# Changing a minibinder against a nematode galectin

The surface this binder covers is an exposed beta strand near the N-terminus of a galectin from Strongyloidea, together with the loops and strand beside it. It offers backbone groups for hydrogen bonding, an acidic glutamate, a tyrosine ring and several nonpolar side chains.

Target sequence: MSNVQFSTEIYNPSNPIEVPVKGFTYGQRLRVVLKPTDKKDKKFHINLKNGDDIVVHFNPRLKDEALVFNSFYQGNWQYEERASVVFPFKKNEIYTIEFVATGQNSVTVHLNGMLLYEFKERQSGWSVSSIEVGGDVFIHSIHIG

Starting minibinder, 63 residues: MKFEDYDIEDVLKGKEISLEQGREIAKKAKGPVMLFFNKKTGKSYLLDYKTFKEKAKELLEEQ

Folding the sequences together gives this model.
């Protein structure tokens, strides 16, 4: 467990919650502690956004047992990417998900310290202006820094 | 920051507070609270979500 000092910590987040940020660049980390719930759609998301665009869309789908990644640009979903790991989420268990900025708009996504996927930059020039978490989860906390 | 009696509503409107005190209050809060640490000044602030949205531009630009 690292001794990372976060500049923003959110407790008792609403669902969904959108948190303004000033970029998400090399050396920064997003940590979300959450518990998937047994609700209607059985899916949740963590989004790194640029206004109405989504730079990184992370969308675990418990019904499909799929870890889906995408981006949303000028009103359109782009190409889906799927992690090839065994689907790790079970309902009603607590997980720590971390996004680690590895470059301009590129991230590695980790679950309880285990690397799940590297999502590489699709559009140069994007700047993350907010982080959004929502869906069929209970969100315990969000840490950004 | 000194440990003294204070009004929790003043704290949640962005009164400066230590990081440790802020976390302590945040864990007891019933709604969303934001703990913000400015690396340049070393100052920490605890804000309810409404206040954070109102002050976000200022707080983020100070970093």
């Amino acid at each position: 467990m690292s001794n990372v000092q976060f500049s923003t910590e959110i407790y008792n987040p609403s669902n969904p919650i959108e948190v303004p940020v000033k970029g998400f660049t090399y050396g920064q980390r997003l940590r979300v502690v959450l518990k998937p719930t047994d609700k209607k759609d059985k899916k949740f998301h963590i989004n790194l956004k640029n206004g109405d665009d989504i730079v990184v869309h992370f969308n675990p789908r418990l019904k499909d047992e799929a870890l889906v990644f995408n981006s949303f640009y000028q009103g359109n979903w782009q190409y889906e990417e799927r992690a090839s790991v065994v689907f790790p989420f079970k309902k009603n268990e607590i997980y720590t998900i971390e996004f680690v900025a590895t470059g301009q708009n590129s991230v590695t996504v980790h679950l309880n310290g285990m690397l799940l996927y590297e999502f590489k930059e699709r559009q140069s020039g994007w700047s993350v202006s907010s982080i959004e978490v929502g869906g069929d989860v209970f969100i315990h906390s969000i840490h950004i820094g | 920051m000194k440990f003294e009696d204070y009004d929790i509503e003043d704290v949640l409107k962005g009164k400066e507070i230590s990081l440790e005190q802020g976390r302590e209050i945040a864990k007891k809060a019933k709604g969303p609270v934001m703990l913000f640490f400015n690396k340049k000044t070393g100052k920490s602030y605890l804000l309810d979500y409404k206040t954070f949205k109102e002050k976000a531009k200022e707080l983020l630009e100070e970093q």

The binder's first strand pairs with the target's, with V33, L35 and F37 making backbone hydrogen bonds to target Y11, E9 and S7. From the binder's second helix, R23 forms a salt bridge with target E9, and the loop that follows meets target N12. The third helix covers target I17, P20 and V21.

Nothing here is measured in a lab: all structures and outcomes are computed. Each mutant is compared with the parent sequence, meaning the best design so far. Target residues are labeled as such, and all others belong to the binder.

1. A26I/V33S/F36L/A56I is computed to be strongly unfavorable. The mutant has no reliable placement on the target. In the parent sequence, A26 sits against target Y11 and A56 against target P20, so isoleucines may crowd those spots, while serine is a poorer strand former than V33. No single change can be blamed.

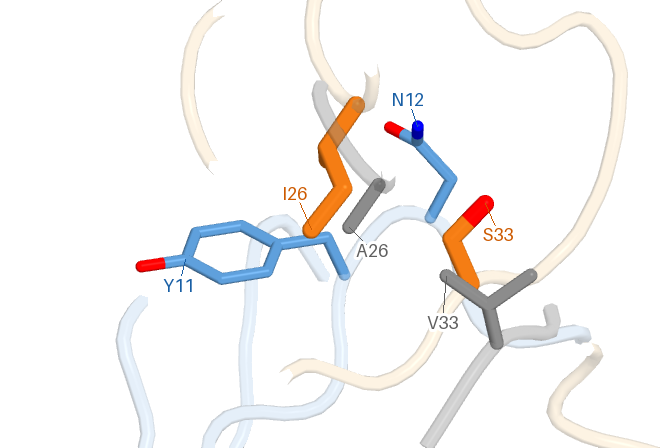
V33S and A26I near target Y11 and N12, with old side chains in gray, new ones in orange and target residues in blue. Throughout, dashed lines are the polar contacts of just the one model drawn; the text goes by what most predictions agree on, which may be fewer bonds.

2. K30Y/L35F/F37L underperforms in silico. Position 30 still only grazes target N12, F35 keeps its packing and backbone bond with target E9, and L37 preserves the contacts with target Q5 and S7. K39 even adds contacts to target Q5 and S7, so the interface offers no clear explanation for the decline.

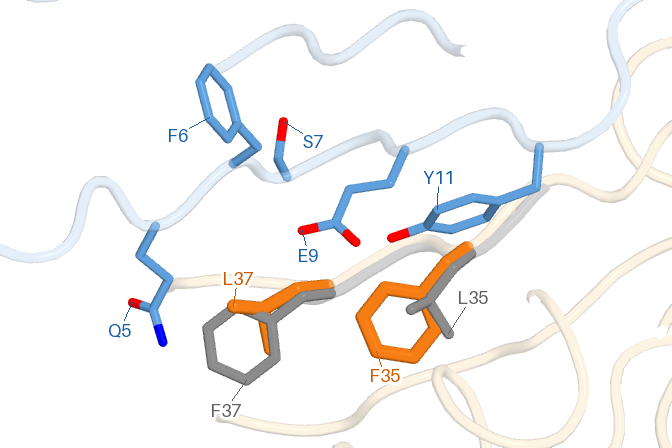
L35F and F37L along target Q5, F6, S7, E9 and Y11.

3. R23E/A26I/P32I/F52Y is heavily disfavored by the calculation, and no convincing complex emerges. R23E puts a negative charge where arginine pairs with target E9, plausibly turning attraction into repulsion. The other changes alter residues resting on target Y11, N12, P13 and P20, and their effects cannot be separated.

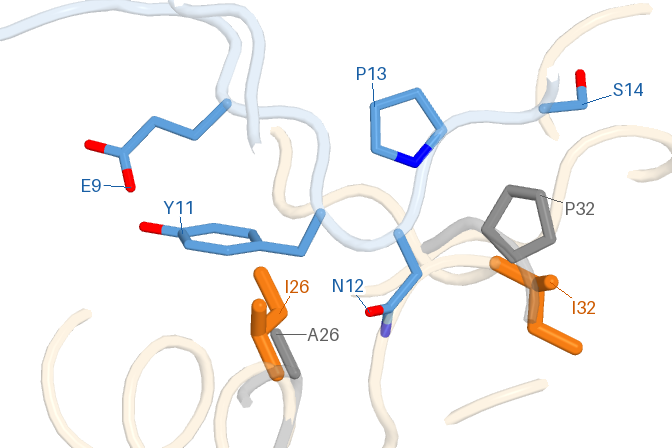
P32I and A26I, overlaid on the parent's pose, near target Y11, N12 and P13.

4. V33F/L60R underperforms badly in silico, leaving the binder's position uncertain. V33 pairs with the backbone of target Y11, where a phenylalanine ring may not fit. L60 lies on target P20 and V21, a nonpolar patch that may suit arginine poorly. Either change could be responsible.

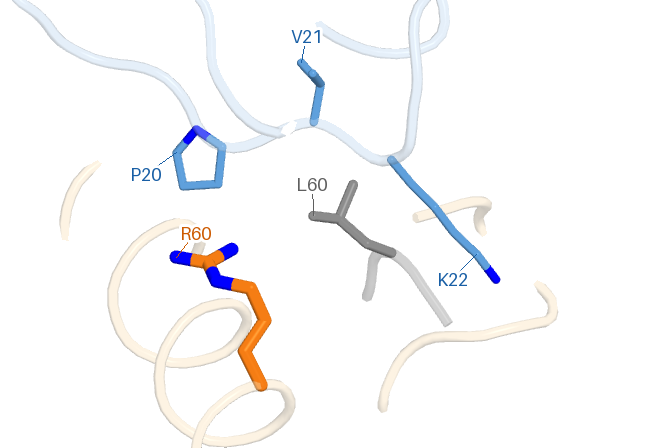
L60R, overlaid on the parent's pose, beside target P20, V21 and K22.

5. M34Y is computed to be unfavorable. Tyrosine touches target I10 as methionine does, but the third helix gives up packing: Y49 with target I17, A56 with target P20, and L60 with target V21. A rigid ring here may prop that helix away from the surface.

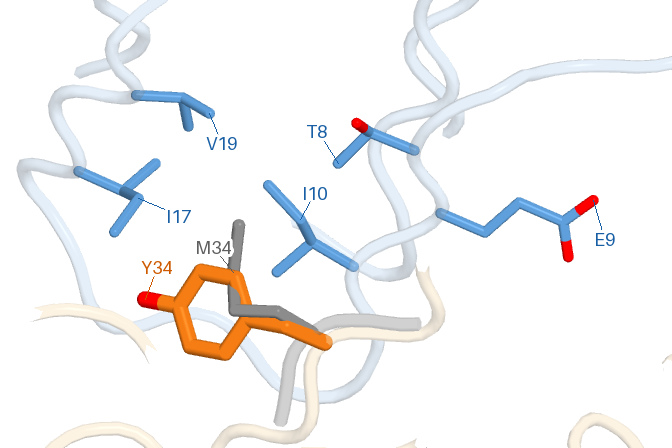
M34Y among target T8, E9, I10, I17 and V19.

6. The calculation strongly disfavors A29H/L35Y/Q63Y and finds no dependable binding mode. In the parent sequence, the backbone of A29 bonds to target N12, L35 lies against target E9, and Q63 only brushes target S7. Extra bulk at the closer positions, 29 and 35, is a possible cause.

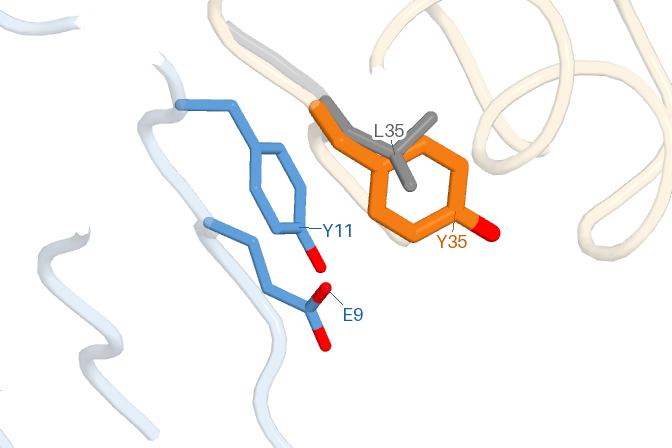
L35Y next to target E9 and Y11.

7. E4K/F52Y outperforms the starting design in silico and becomes the parent sequence. Y52 retains phenylalanine's packing on target P20 and adds a hydrogen bond to that residue's backbone, while L60 gains contact with target K22. Position 4 has no lasting target contact either way, so the new hydroxyl is the likelier contributor, though it is not tested alone.

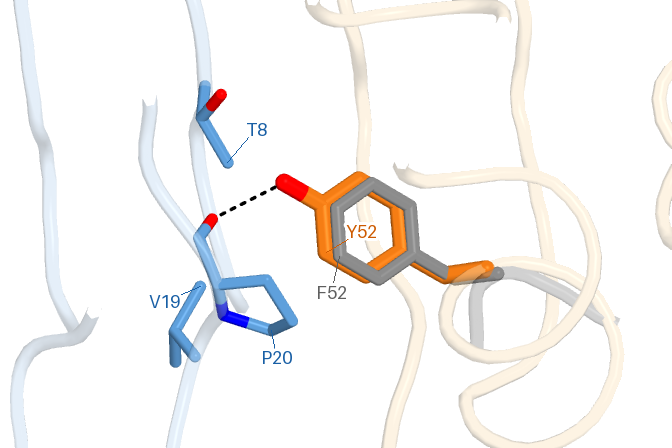
F52Y with target T8, V19 and P20.

8. Q21M/P32A/Y49I/T51I is favored by the calculation, and all four changes carry forward. The contacts do little to explain why. A32 largely gives up proline's packing on target N12 and P13, and I49 loses tyrosine's contacts with target I17 and E18, only skimming target I10. Positions 21 and 51 stay out of the interface. M34 gains packing on target T8, but A56 and L60 lose some of theirs.

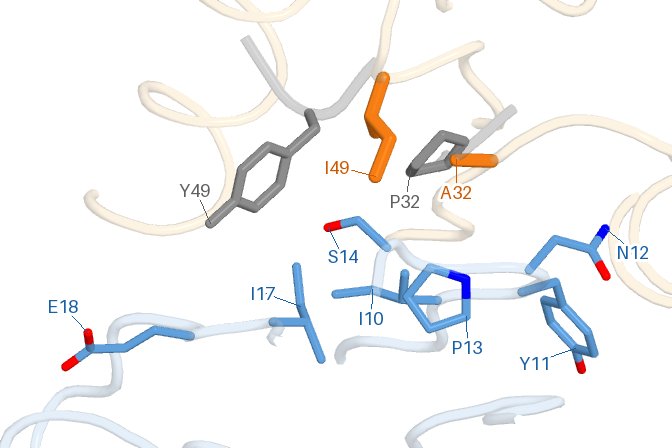
P32A and Y49I near target I10, N12, P13, I17 and E18.

9. K4E/R23K/K30N/A32R is computed to be highly unfavorable, with no trustworthy docked structure. Lysine keeps the charge of R23 but is shorter and may reach target E9 less well. A32R also brings a long, charged side chain close to target N12 and P13. Positions 4 and 30 have little or no target contact, but cannot be excluded.

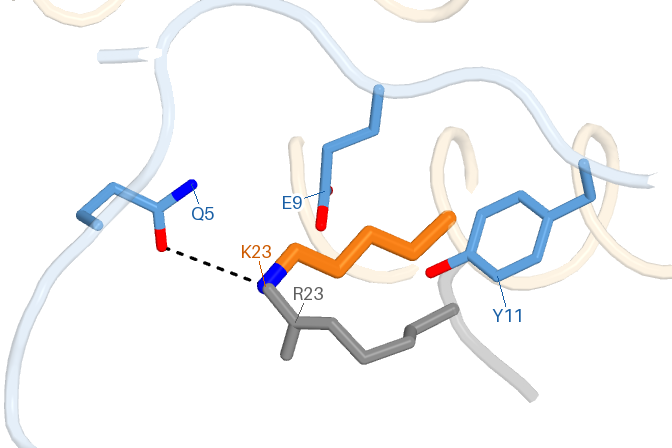
R23K with target Q5, E9 and Y11.

10. R23K/F37L/L60P also underperforms by a wide margin in silico, and the binder cannot be placed with confidence. The salt bridge to target E9 again loses its arginine, and the ring covering target Q5 and S7 is removed. Proline, lacking a backbone NH, may also distort the helix where L60 meets target P20.

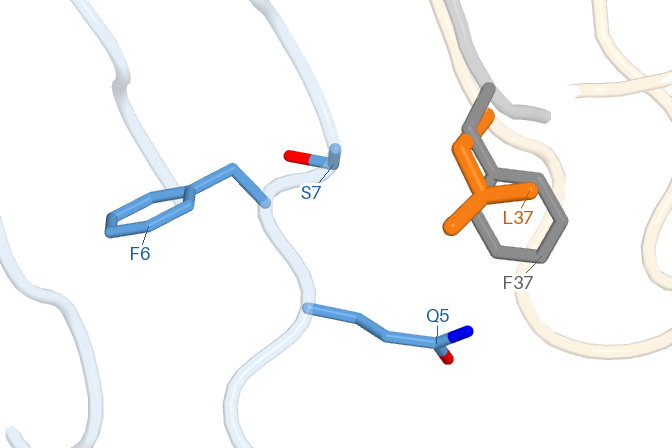
F37L beside target Q5, F6 and S7.

11. R23Y/M34F/E61K is sharply disfavored by the calculation, which settles on no clear complex. Tyrosine cannot form a salt bridge with target E9, phenylalanine puts a stiff ring where M34 meets target T8 and I10, and E61K sets a positive charge near target K22. Any of these could hurt.

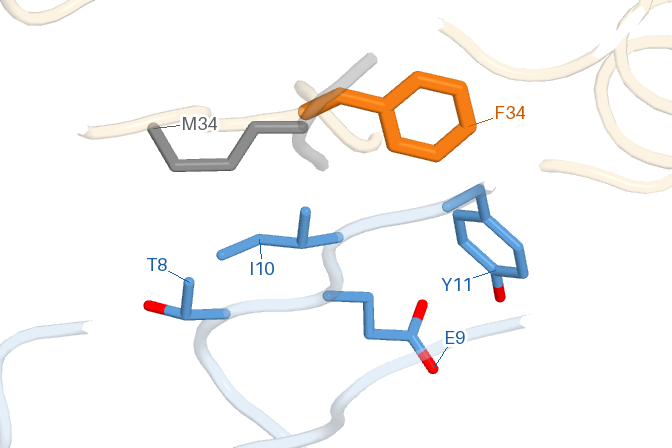
M34F against target T8, E9, I10 and Y11.

12. A32P, a return to the starting residue, is computed to be unfavorable. Proline restores packing on target N12 and P13, and the third helix regains contacts with target P20 and K22, although K27 loses its contact with target Y11. Added contact evidently need not help. Alanine may be preferred because its backbone is less constrained and can donate a hydrogen bond.

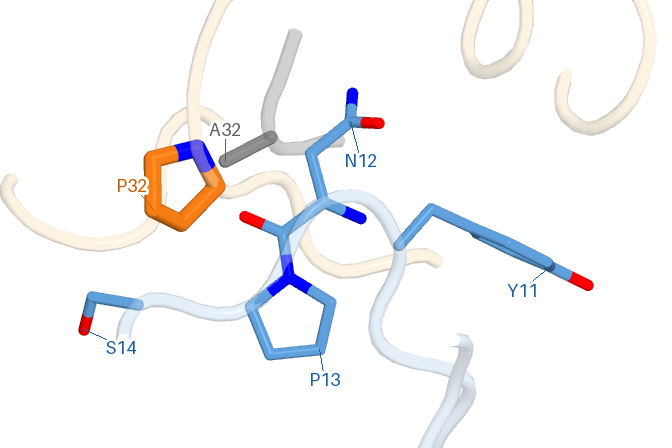
A32P near target Y11, N12, P13 and S14.

13. V33A underperforms severely in silico. The backbone hydrogen bond to target Y11 survives, but packing on that tyrosine disappears, and gains at target N12 and P20 do not compensate. Valine's branched side chain probably matters both for covering the ring and for keeping the binder's strand extended.

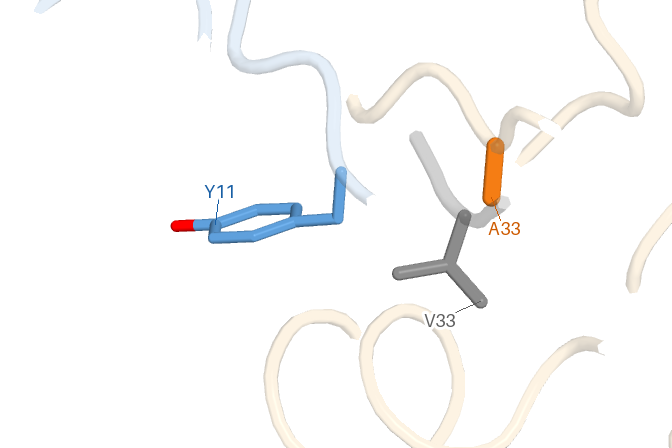
V33A beside target Y11.

14. The calculation strongly disfavors L35K/F36H, yielding no credible arrangement of the two proteins. Lysine might seem a natural partner for target E9, but leucine packs against that residue, and its nonpolar bulk may be what counts. F36 hardly reaches target S7 and T8, so any harm from histidine may arise within the binder's own fold.

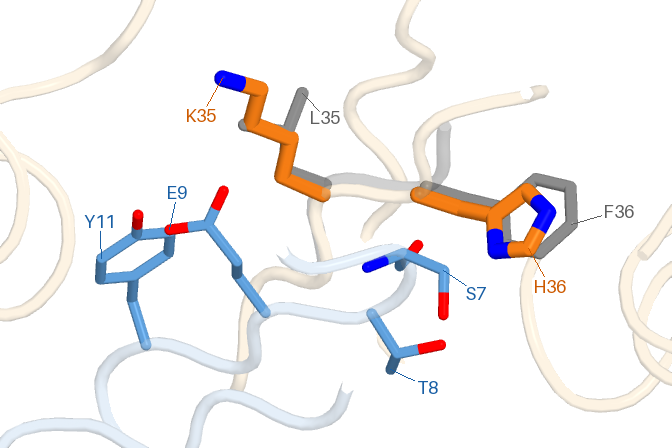
L35K and F36H along target S7, T8, E9 and Y11.

15. M34A is computed to be favorable and joins the parent sequence. Alanine gives up methionine's packing on target T8 and I10, and the third helix takes over: I49 now rests on target I10 and Y52 hydrogen bonds to target T8. Together with the decline for M34Y, this suggests that a small residue here leaves the helix room to approach.

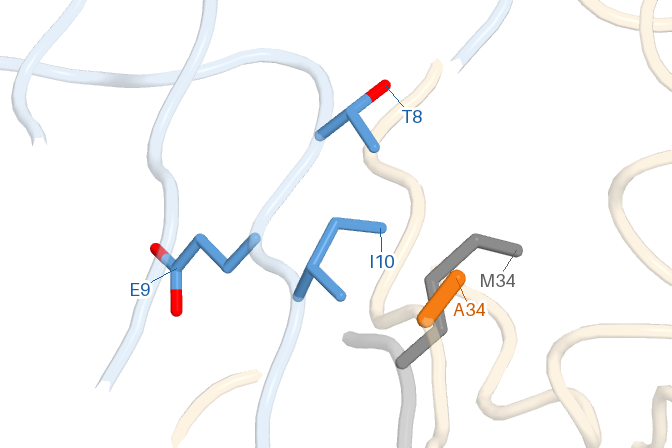
M34A with target T8, E9 and I10.

16. D5G/L47Y/I49F outperforms the parent sequence in silico and replaces it. F49 keeps isoleucine's contacts with target I10 and I17 and extends to target V19, while R23 and V33 gain packing on target Y11. Positions 5 and 47 make no consistent target contact. Fuller coverage of the nonpolar patch is a reasonable explanation, although I49F is not isolated.

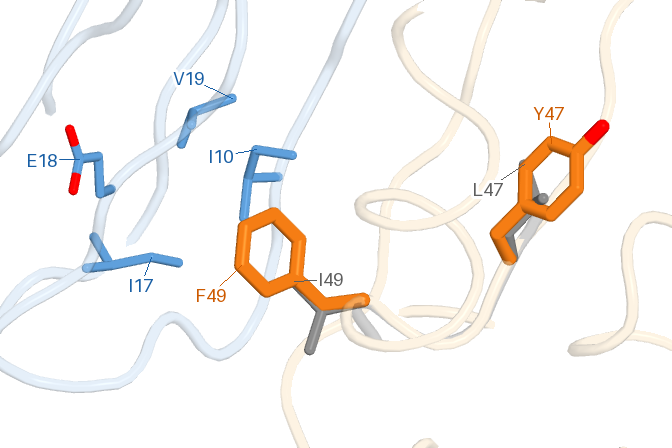
I49F and L47Y with target I10, I17, E18 and V19.

17. A26Y/A29S is heavily disfavored by the calculation, and the binder shifts on the target. Y26 lies against target Y11 and N12, but the backbone hydrogen bonds from positions 26, 29 and 32 to target N12 are lost. The alanines probably let this turn fit closely around the asparagine.

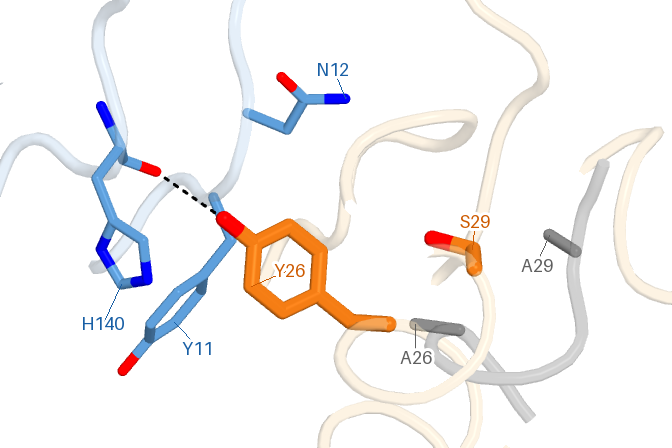
A26Y and A29S near target Y11, N12 and H140, with the parent overlaid on the new pose.

18. A26E/F49P is computed to be very unfavorable, with no well-defined complex. Glutamate adds size and charge where A26 sits against target Y11. Proline removes the ring that covers target I10, I17 and V19, and may also disturb the third helix.

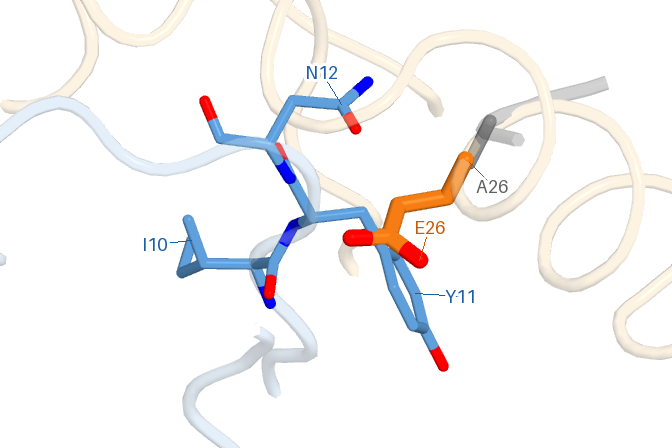
A26E, overlaid on the parent's pose, near target I10, Y11 and N12.

The best design overall is mutant 16, which far outperforms the start in silico and has a confidently predicted interface. Relative to the start, it carries E4K/D5G/Q21M/P32A/M34A/L47Y/Y49F/T51I/F52Y.

Final sequence: MKFKGYDIEDVLKGKEISLEMGREIAKKAKGAVALFFNKKTGKSYLYDFKIYKEKAKELLEEQ

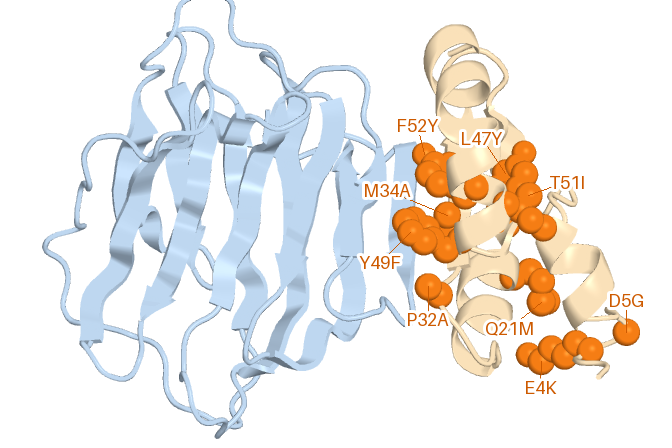
The whole final complex, with the target in pale blue, the binder in pale orange and side chains that differ from the start as orange spheres.

For this target, the predictions favor a binder strand whose backbone pairs with target S7, E9 and Y11 and whose nonpolar side chains, F37, L35 and V33, cover those same residues. The evidence is most direct for valine at 33. Beside that strand, the favored designs keep arginine at 23 for the salt bridge to target E9. Small residues at 26, 29, 31 and 32 offer backbone hydrogen bonds to target N12, with alanine preferred over proline at 32.

On the strand's other face, the predictions favor alanine at 34, apparently making space for the third helix. There, the best design has phenylalanine at 49 over target I10, I17 and V19, and tyrosine at 52 hydrogen bonding to target T8. K53, A56, L60 and E61 line target P20 through K22.

The clearest things to avoid are a bulky ring at 34, proline at 32 and trimming V33 to alanine. Replacing R23, L35 or F37, enlarging A26 or A29, and putting proline in the third helix are also computed to be unfavorable, though only ever in combination with other changes.